# Side-chain changes in an antibody Fv against a gramicidin synthase carrier domain

The target is a carrier domain of linear gramicidin synthase subunit A from *Brevibacillus parabrevis*.

Target sequence: APRTELEATLAHIWGEVLGIERIGIRDNFFELGGDSIKGLQIASRLQRINWTMVINHLFLYPTIEQIAPFVTSEQ

The site spans helices and adjoining loops, with hydrophobic F59, L60, Y61 and F70 alongside polar N56, H57, E65 and Q66. All structures and binding outcomes here come from computation, not from measurement.

Starting Fv: VH: QVQLVQSGAEVKKPGASVKVSCKASGYTFTDIPIHWVRQAPGQGLEWMGYIFPKYGTTKYNEKFKGKATMTSDTSASTAYMELSSLRSDDTAVYYCARPDVRDAYLAYWGQGTTVTVSS VL: DIVMTQSPSTLSASVGDRVTITCKASQSIINFLAWYQQKPGKAPKLLISDATTLQSGVPSRFSGSGSGTEFTLTISSLQPDDFATYFCQQISFGTITFGQGTKLEIK

Here is the predicted structure of the unmutated complex.
């Protein structure tokens, strides 16, 4: 389960893009049917709320738990 | 300043094991994975895998499954890699490295630990 | 597995020369490639990320180009500090693969 606002937001956006009602923080993006295009869609949605996810992190760190430390915000 | 400081050189006999340490400083150790890369004498770089210290989760290059075991001690800000059943072709320099927060490439490297396996 | 092939394996050049090192991927890695410099007895140093992005503190004589399967590292005017071994690296498929290296030697 998400433990932070960031993890909850990532789970929500991943779910919307992947068409999955519930995303666990240890679920692997690519095993859930993610691909480069869907990864770009997620990055785009995060950018609209001033968070940046660099897609090359997703290739090596494909769970929310792993990638969350690399997601940054602009304040 | 980010630093990765590795343990000293080791000389081992075939069949032994060795545990290399990588002590991190200058950042929040638990937030960033530690990668291990080896380089045999006169050879190129081979990625061995990574560990996320916060969760203990690992990913191994298939070549090193069963040979390498990656662990960490978050209270000591230290990552470890153990090599088992050493053979002469395990002779190499072993590096720890971590990515920058801005991309997945390995921006920070330890100084390397030479492991020599000789009969 | 992705094979990264560098050419040449060894390159001899003089100070002031323009040099080009090539890295070829066995399948498309888009632009997810890095270049590293390694001097004897030292750890590798990240020079270029995502095929073209120069790392902070890296001299502007270094540049990267390419996408898909073919990539180049160019040093526009070789300096004494540039004699080293260069490695490319890919990350596109959940693992890291390095090229075999190109040793740049003084002529």
């Amino acid at each position: 389960a998400p433990r932070t606002e960031l993890e909850a937001t990532l789970a929500h956006i991943w779910g919307e893009v992947l068409g999955i009602e519930r995303i666990g923080i240890r679920d692997n993006f690519f095993e859930l049917g993610g691909d480069s295009i869907k990864g770009l869609q997620i990055a785009s949605r995060l950018q609209r709320i001033n968070w940046t996810m660099v897609i090359n992190h997703l290739f090596l760190y494909p769970t929310i738990e792993q990638i969350a430390p690399f997601v940054t915000s602009e304040q | 300043q980010v630093q990765l400081v590795q343990s000293g050189a080791e000389v081992k006999k075939p069949g032994a094991s060795v545990k290399v340490s990588c002590k991190a400083s200058g950042y929040t150790f638990t937030d960033i994975p530690i990668h291990w890369v080896r380089q045999a004498p006169g050879q190129g770089l081979e990625w061995m895998g990574y560990i996320f210290p916060k969760y203990g989760t690992t990913k191994y290059n298939e070549k090193f499954k069963g040979k390498a075991t990656m662990t960490s001690d978050t209270s000591a800000s230290t990552a470890y890699m153990e090599l088992s059943s050493l053979r002469s072709d395990d002779t190499a320099v072993y590096y720890c490295a971590r990515p920058d927060v801005r991309d997945a490439y390995l921006a920070y490297w330890g100084q390397g630990t030479t492991v020599t396996v000789s009969s | 597995d992705i094979v990264m092939t560098q050419s040449p394996s060894t390159l001899s050049a003089s100070v002031g020369d323009r040099v080009t090192i090539t890295c070829k991927a066995s399948q498309s890695i888009i632009n997810f490639l890095a270049w590293y410099q390694q001097k004897p007895g030292k750890a590798p140093k990240l020079l270029i990320s995502d095929a073209t992005t120069l790392q902070s503190g890296v001299p502007s004589r270094f540049s990267g180009s390419g996408s898909g399967t073919e990539f180049t590292l160019t040093i526009s005017s070789l300096q004494p500090d540039d004699f080293a071994t260069y490695f490319c690296q890919q990350i596109s498929f959940g693992t890291i693969t390095f090229g075999q290296g190109t040793k740049l030697e003084i002529k």

Binder residues carry the prefix VH or VL, and unprefixed residues belong to the target. Numbering is sequential along each chain and follows no antibody scheme.

## The L60 and Y61 patch and its flanks

The first candidate is VH Y50F + VH A104T + VH Y105H. VH Y50 hydrogen-bonds to the L60 backbone and lies against Y61, VH A104 contacts H57 and bonds through its backbone to N56, and VH Y105 grazes N56. Against the starting design, the predicted outcome is a large loss. No reliable pose emerges, so the cause is uncertain, though losing the VH Y50 hydroxyl may contribute. The start remains the working design.

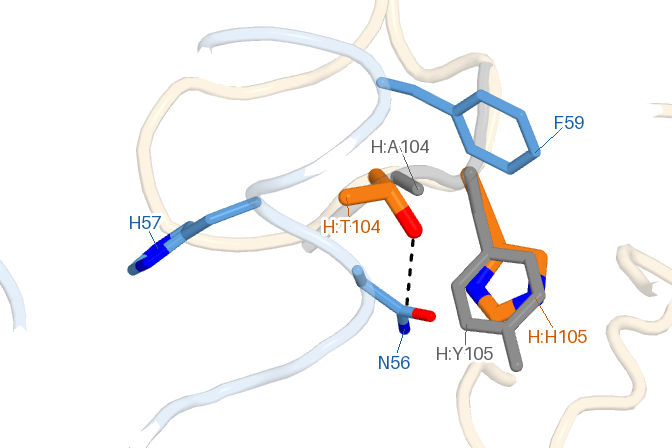
VH A104T and VH Y105H near N56, H57 and F59, with the old binder laid onto the new pose, old side chains gray, new ones orange and target residues blue. In every panel, a dashed line is a polar contact in that particular model; only those that persist from model to model count as bonds in the text.

VL S92T adds a methyl group to a CDR-L3 residue that brushes F59. With this change, the binder is predicted to hold the target slightly more tightly. Threonine also only brushes F59, so the contacts do not explain the difference. The change joins the working design.

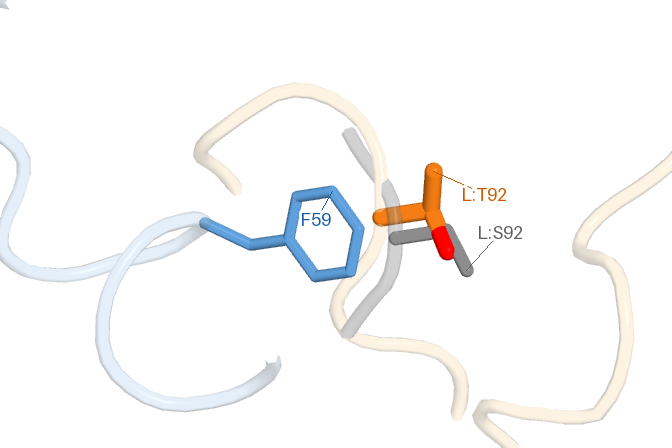
VL S92T beside F59.

VH F52L replaces a CDR-H2 ring that rests against Y61, Q66 and F70. The binder is expected to be about as able to bind, and the change is not kept. Leucine contacts Q66 and P69, while VH Y50 gains a hydrogen bond to Q66, which may offset the lost aromatic packing.

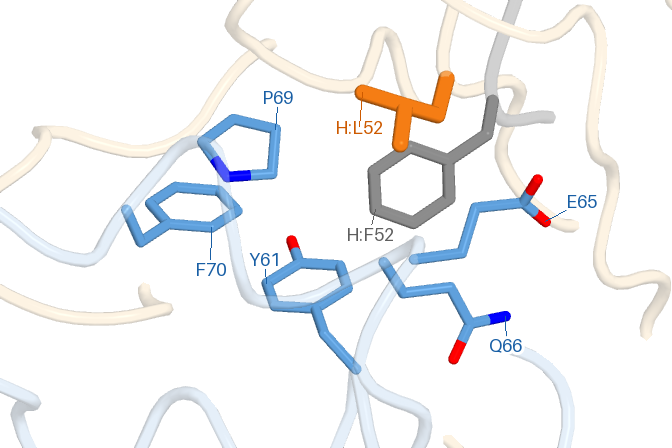
VH F52L with Y61, Q66, P69 and F70.

In VH D31Y + VL F32Y + VL D50L, the original VH D31 contacts P69, VL F32 covers I55, N56 and F59, and VL D50 hydrogen-bonds to N56. Predicted binding deteriorates, and the candidate is set aside. VH Y31 still meets P69, but VL Y32 loses I55, VL L50 only grazes N56, and VH A104 loses its hold on N56. Depriving that amide of polar partners is a plausible cost.

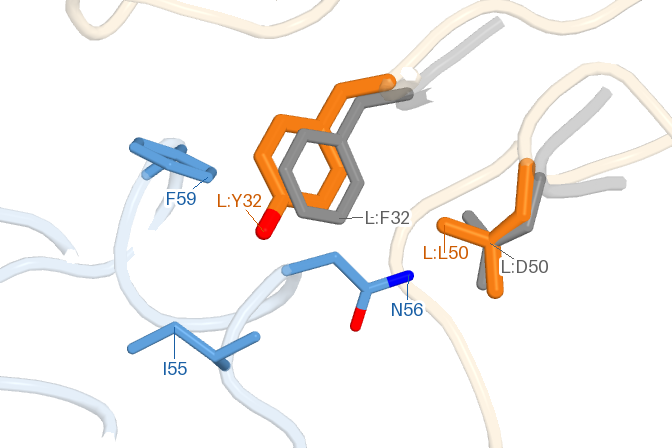
VL F32Y and VL D50L with I55, N56 and F59.

VH H35K + VL I91V alters a histidine that hydrogen-bonds to Y61 and an isoleucine seated against N56 and L60. The pair is predicted to be strongly detrimental to binding and is dropped. The complex cannot be placed with confidence. Flexible, charged lysine may be a poor substitute for the ring beside Y61, but its effect cannot be separated from that of the shorter valine.

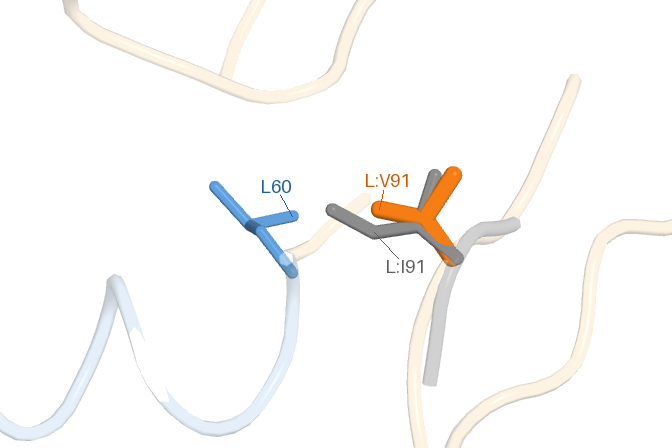
VL I91V near L60, with the old binder laid onto the new pose.

VH P33W exchanges the CDR-H1 proline that touches Y61 and F70. Relative to the working design, the computed outcome is a large loss, so proline stays. No dependable pose results, and the likely reason is that an indole is too bulky for the space beside these target rings.

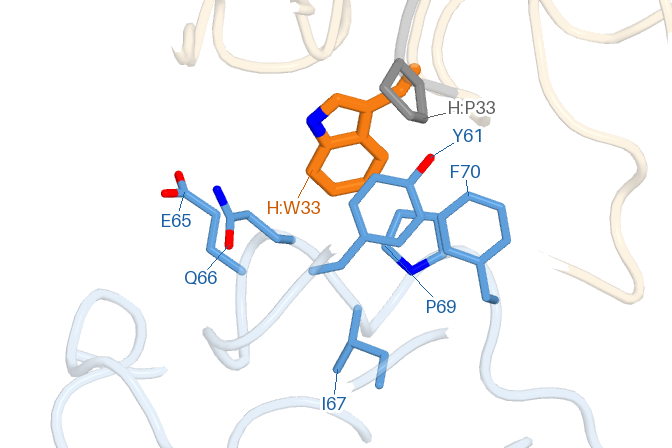
VH P33W with Y61, Q66, P69 and F70.

## The heavy-chain side, from Y61 to F70

VH Y55N changes a CDR-H2 tyrosine that hydrogen-bonds to R3 and lies along R3 and E65. With asparagine in place, the Fv is predicted to bind much as before. A hydrogen bond to E65 replaces the R3 contact, suggesting that R3 is dispensable. The working design is unchanged.

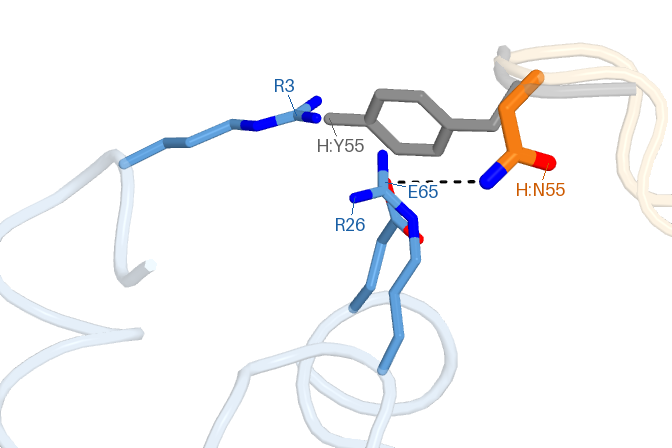
VH Y55N with R3, R26 and E65.

VH T57Q lengthens a residue in marginal contact with E65 and Q66. The binder is expected to remain about equally able to bind, and threonine is retained. Glutamine reaches Q66 and hydrogen-bonds to it, but the bond may only repay the cost of ordering and desolvating a flexible side chain.

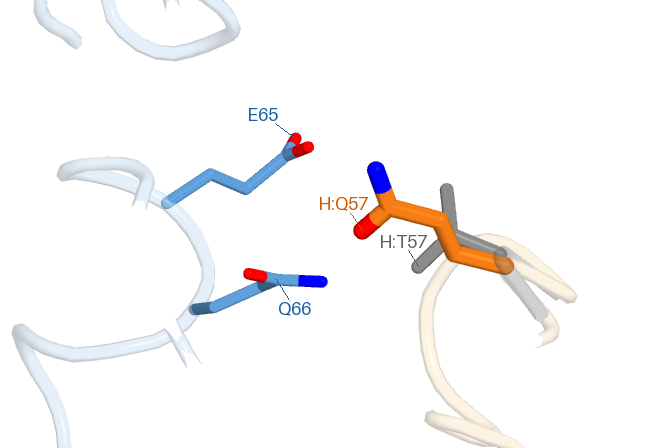
VH T57Q with E65 and Q66.

VH H35R + VH F52V + VL I96M replaces the histidine bonded to Y61, the ring against Y61, Q66 and F70, and an isoleucine on L60. Modelled binding deteriorates sharply, and none of the changes is kept. There is no trustworthy pose to inspect. Both candidates with a long cation at VH 35 fare badly, which suggests a preference for histidine, although neither isolates that change.

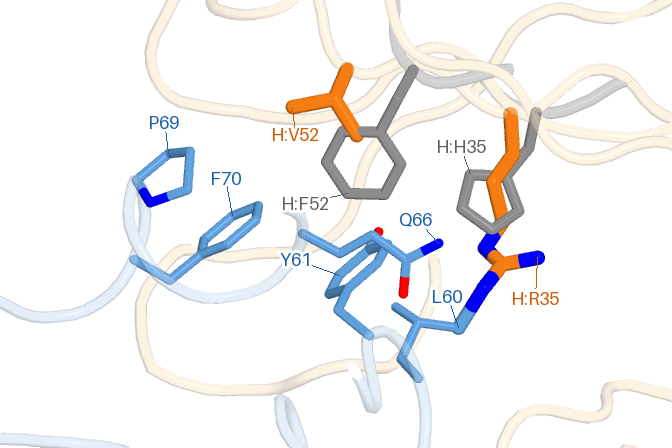
VH H35R and VH F52V with L60, Y61, Q66 and F70.

VH Y55F + VH V101R alters the tyrosine at R3 and E65 and a CDR-H3 valine that skims H57 and F70. The pair is predicted to benefit binding and enters the working design. VH F55 keeps E65 and gives up R3. VH R101 hydrogen-bonds through its backbone to H57 and also bonds to the P69 backbone. Arginine suits an exposed carbonyl and may anchor the loop, but the credit belongs to the pair.

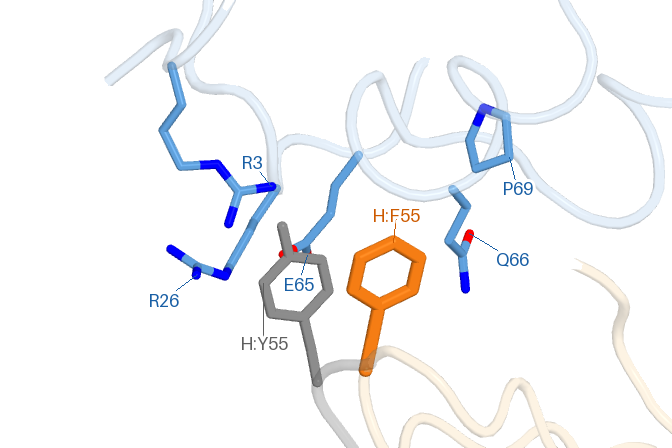
VH Y55F with R3, E65, Q66 and P69.

## The CDR3 loops and their neighbors

In VH D103G + VL F32L + VL T95S, the aspartate's backbone bonds to H57, the phenylalanine covers I55, N56 and F59, and the threonine grazes L60. The predicted outcome is a large loss, and the working design stands. VL S95 makes only faint contacts, VL L32 loses I55, and neither VH G103 nor VH R101 bonds to H57. A looser CDR-H3 and reduced light-chain coverage could both contribute.

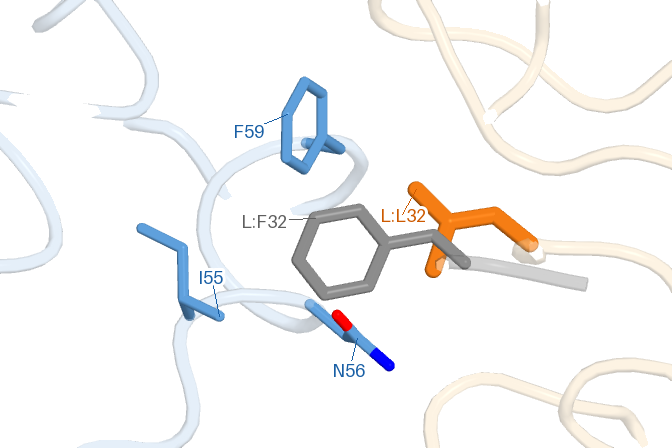
VL F32L with I55, N56 and F59.

VH R102N removes a charge at the fringe of V54 and H57. With this change, the Fv is expected to bind about as before, and arginine is kept. Asparagine is equally peripheral. The VH R101 backbone bond to H57 disappears, suggesting that this bond alone is not decisive.

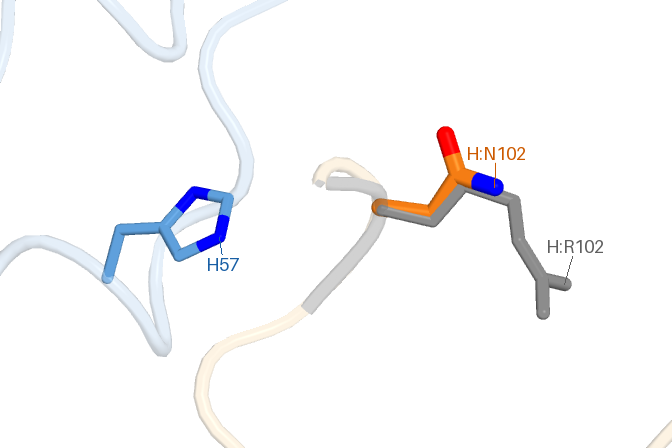
VH R102N beside H57.

VH P33I + VL T92V + VL G94Y changes the proline on Y61 and F70, a threonine now resting on F59, and a glycine just reaching F59 and L60. The binder is expected to be less able to bind, and the candidate is discarded. VL V92 keeps F59, while VL Y94 bonds to N28 and contacts F30 and P62. However, VH I33 trades F70 for L60, and Y61 loses its bond to VH H35 and its packing with VH Y50. New contacts at the rim apparently cannot make up for a disturbed center.

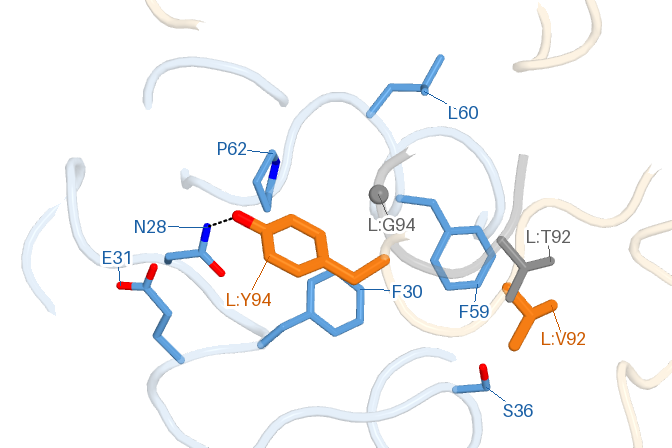
VL G94Y and VL T92V with N28, F30, F59 and P62.

In VH P99M + VL I91K + VL T92V, the proline lightly touches Y61, the isoleucine contacts N56 and L60, and the threonine contacts F59. Computed binding deteriorates, so the working design is retained. VH M99 reaches L60 and Y61 and the changed VL residues keep their partners, but VH P33 loses F70 and VH F52 loses Y61. Placing lysine's charge against hydrophobic L60 may be a further cost.

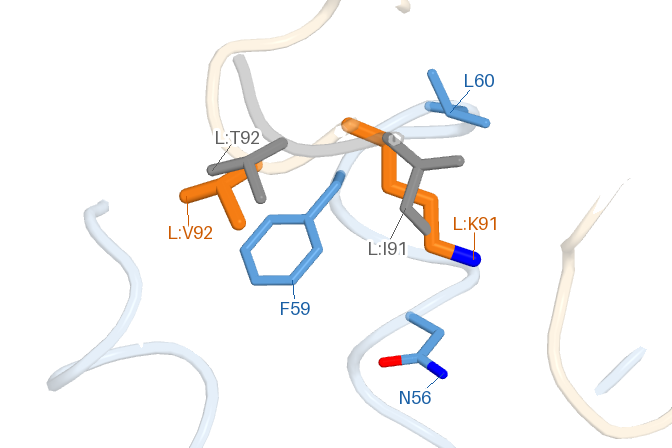
VL I91K and VL T92V with N56, F59 and L60.

## CDR-H2 and the contacts around N56

VH F55Y + VL T92S restores the starting residues at positions that now contact E65 and F59, respectively. The pair is predicted to be detrimental to binding and is not adopted. Tyrosine regains its bond to R3, serine has no persistent contact, and VH R101 loses its backbone bond to H57. The result fits a small contribution from the threonine methyl, though the reversions are not separated.

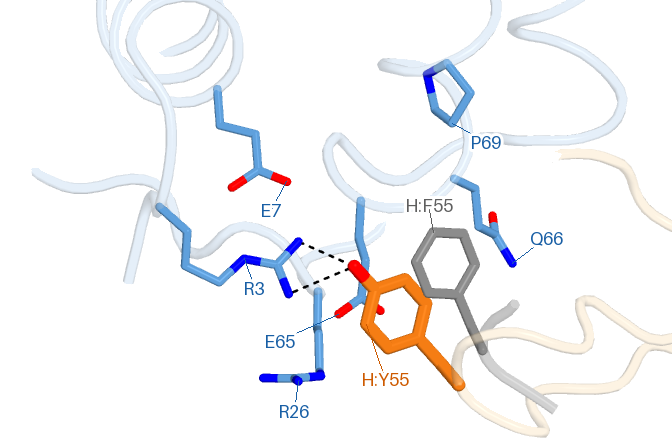
VH F55Y with R3, E7, R26 and E65.

VH F55Y + VH D103G + VL F32I alters the ring on E65, the residue whose backbone bonds to H57, and the ring over I55, N56 and F59. The modelled outcome is a loss, and the working design stays. VH Y55 bonds to R3 and E7, and VH G103 preserves the H57 bond. VL I32 only skims N56, however, and VH A104 and VL I91 lose interactions with that residue. Poorer enclosure of N56 is a likely contributor.

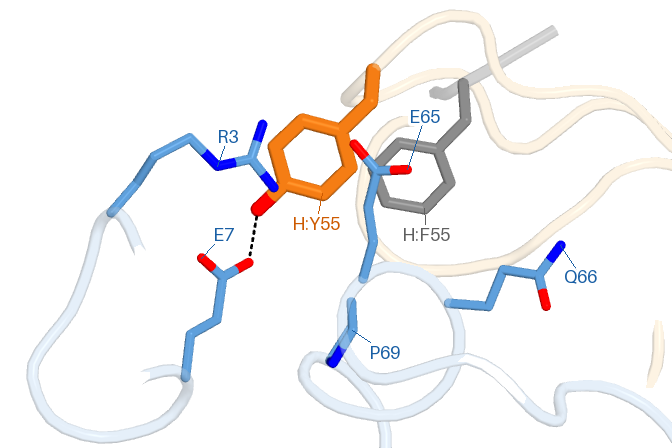
VH F55Y with R3, E7, E65 and Q66.

In VH F52Y + VH P99I + VH A104G, the phenylalanine contacts Y61, Q66 and F70, the proline grazes Y61, and the alanine meets H57 and bonds through its backbone to N56. With these changes, the Fv is predicted to bind more tightly, and it becomes the working design. VH Y52 keeps the ring contacts and adds a bond to the Q66 backbone, VH I99 presses against Y61 and F70, and VH G104 retains only light contacts. Fuller coverage of the aromatic patch probably outweighs the loss at N56, although no change is tested alone.

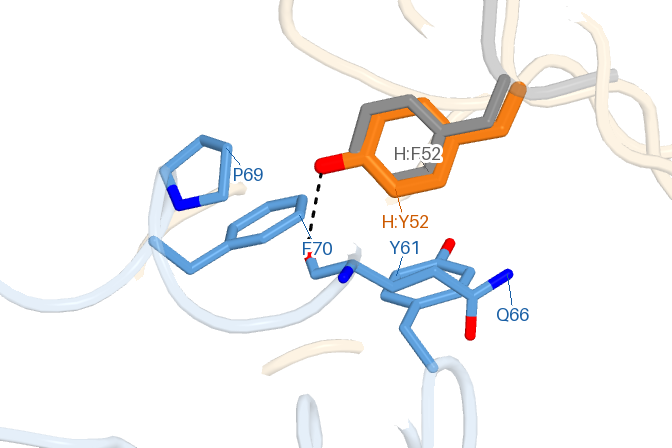
VH F52Y with Y61, Q66, P69 and F70.

VL I91L moves the branch point of a side chain now contacting N56, F59 and L60. The binder is expected to be about as able to bind, and isoleucine remains. Leucine keeps N56 and F59 but loses L60, suggesting some tolerance for aliphatic shape here.

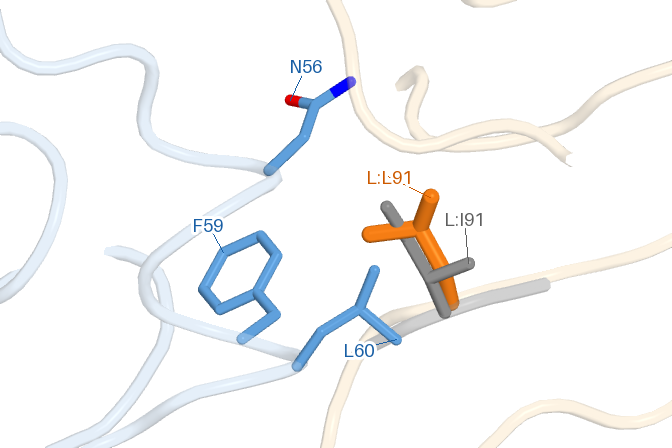
VL I91L with N56, F59 and L60.

## The interface as a whole

The best design carries VH F52Y + VH Y55F + VH P99I + VH V101R + VH A104G + VL S92T. Its predicted binding is far better than that of the start, and its modelled interface is moderately confident.

Final Fv: VH: QVQLVQSGAEVKKPGASVKVSCKASGYTFTDIPIHWVRQAPGQGLEWMGYIYPKFGTTKYNEKFKGKATMTSDTSASTAYMELSSLRSDDTAVYYCARIDRRDGYLAYWGQGTTVTVSS VL: DIVMTQSPSTLSASVGDRVTITCKASQSIINFLAWYQQKPGKAPKLLISDATTLQSGVPSRFSGSGSGTEFTLTISSLQPDDFATYFCQQITFGTITFGQGTKLEIK

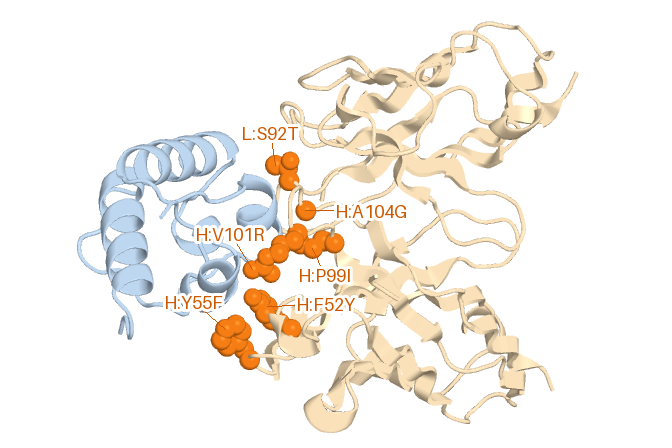
The final complex, with the target pale blue, the binder pale orange and side chains that differ from the start as orange spheres.

The predictions favor close hydrophobic coverage of Y61 and F70, with compact proline at VH 33, isoleucine at VH 99 and tyrosine at VH 52. Hydrogen bonds frame this patch: VH H35 bonds to Y61, while VH Y50, VH Y52 and VH R101 reach the backbones of L60, Q66 and P69. Around N56, F59 and L60, the favored residues are phenylalanine at VL 32, a polar partner for N56 at VL 50, aliphatic side chains at VL 91 and VL 96 and, slightly, threonine at VL 92.

The predictions disfavor bulk at VH 33. On the less direct evidence of combined changes, they also disfavor long cations at VH 35 or VL 91, glycine at VH 103 and loss of the VL 32 ring. Extra hydrogen bonds to outlying R3, E7 or N28 bring no evident predicted gain, so the favored binder keeps its fit around Y61 and N56 ahead of reaching further across the target.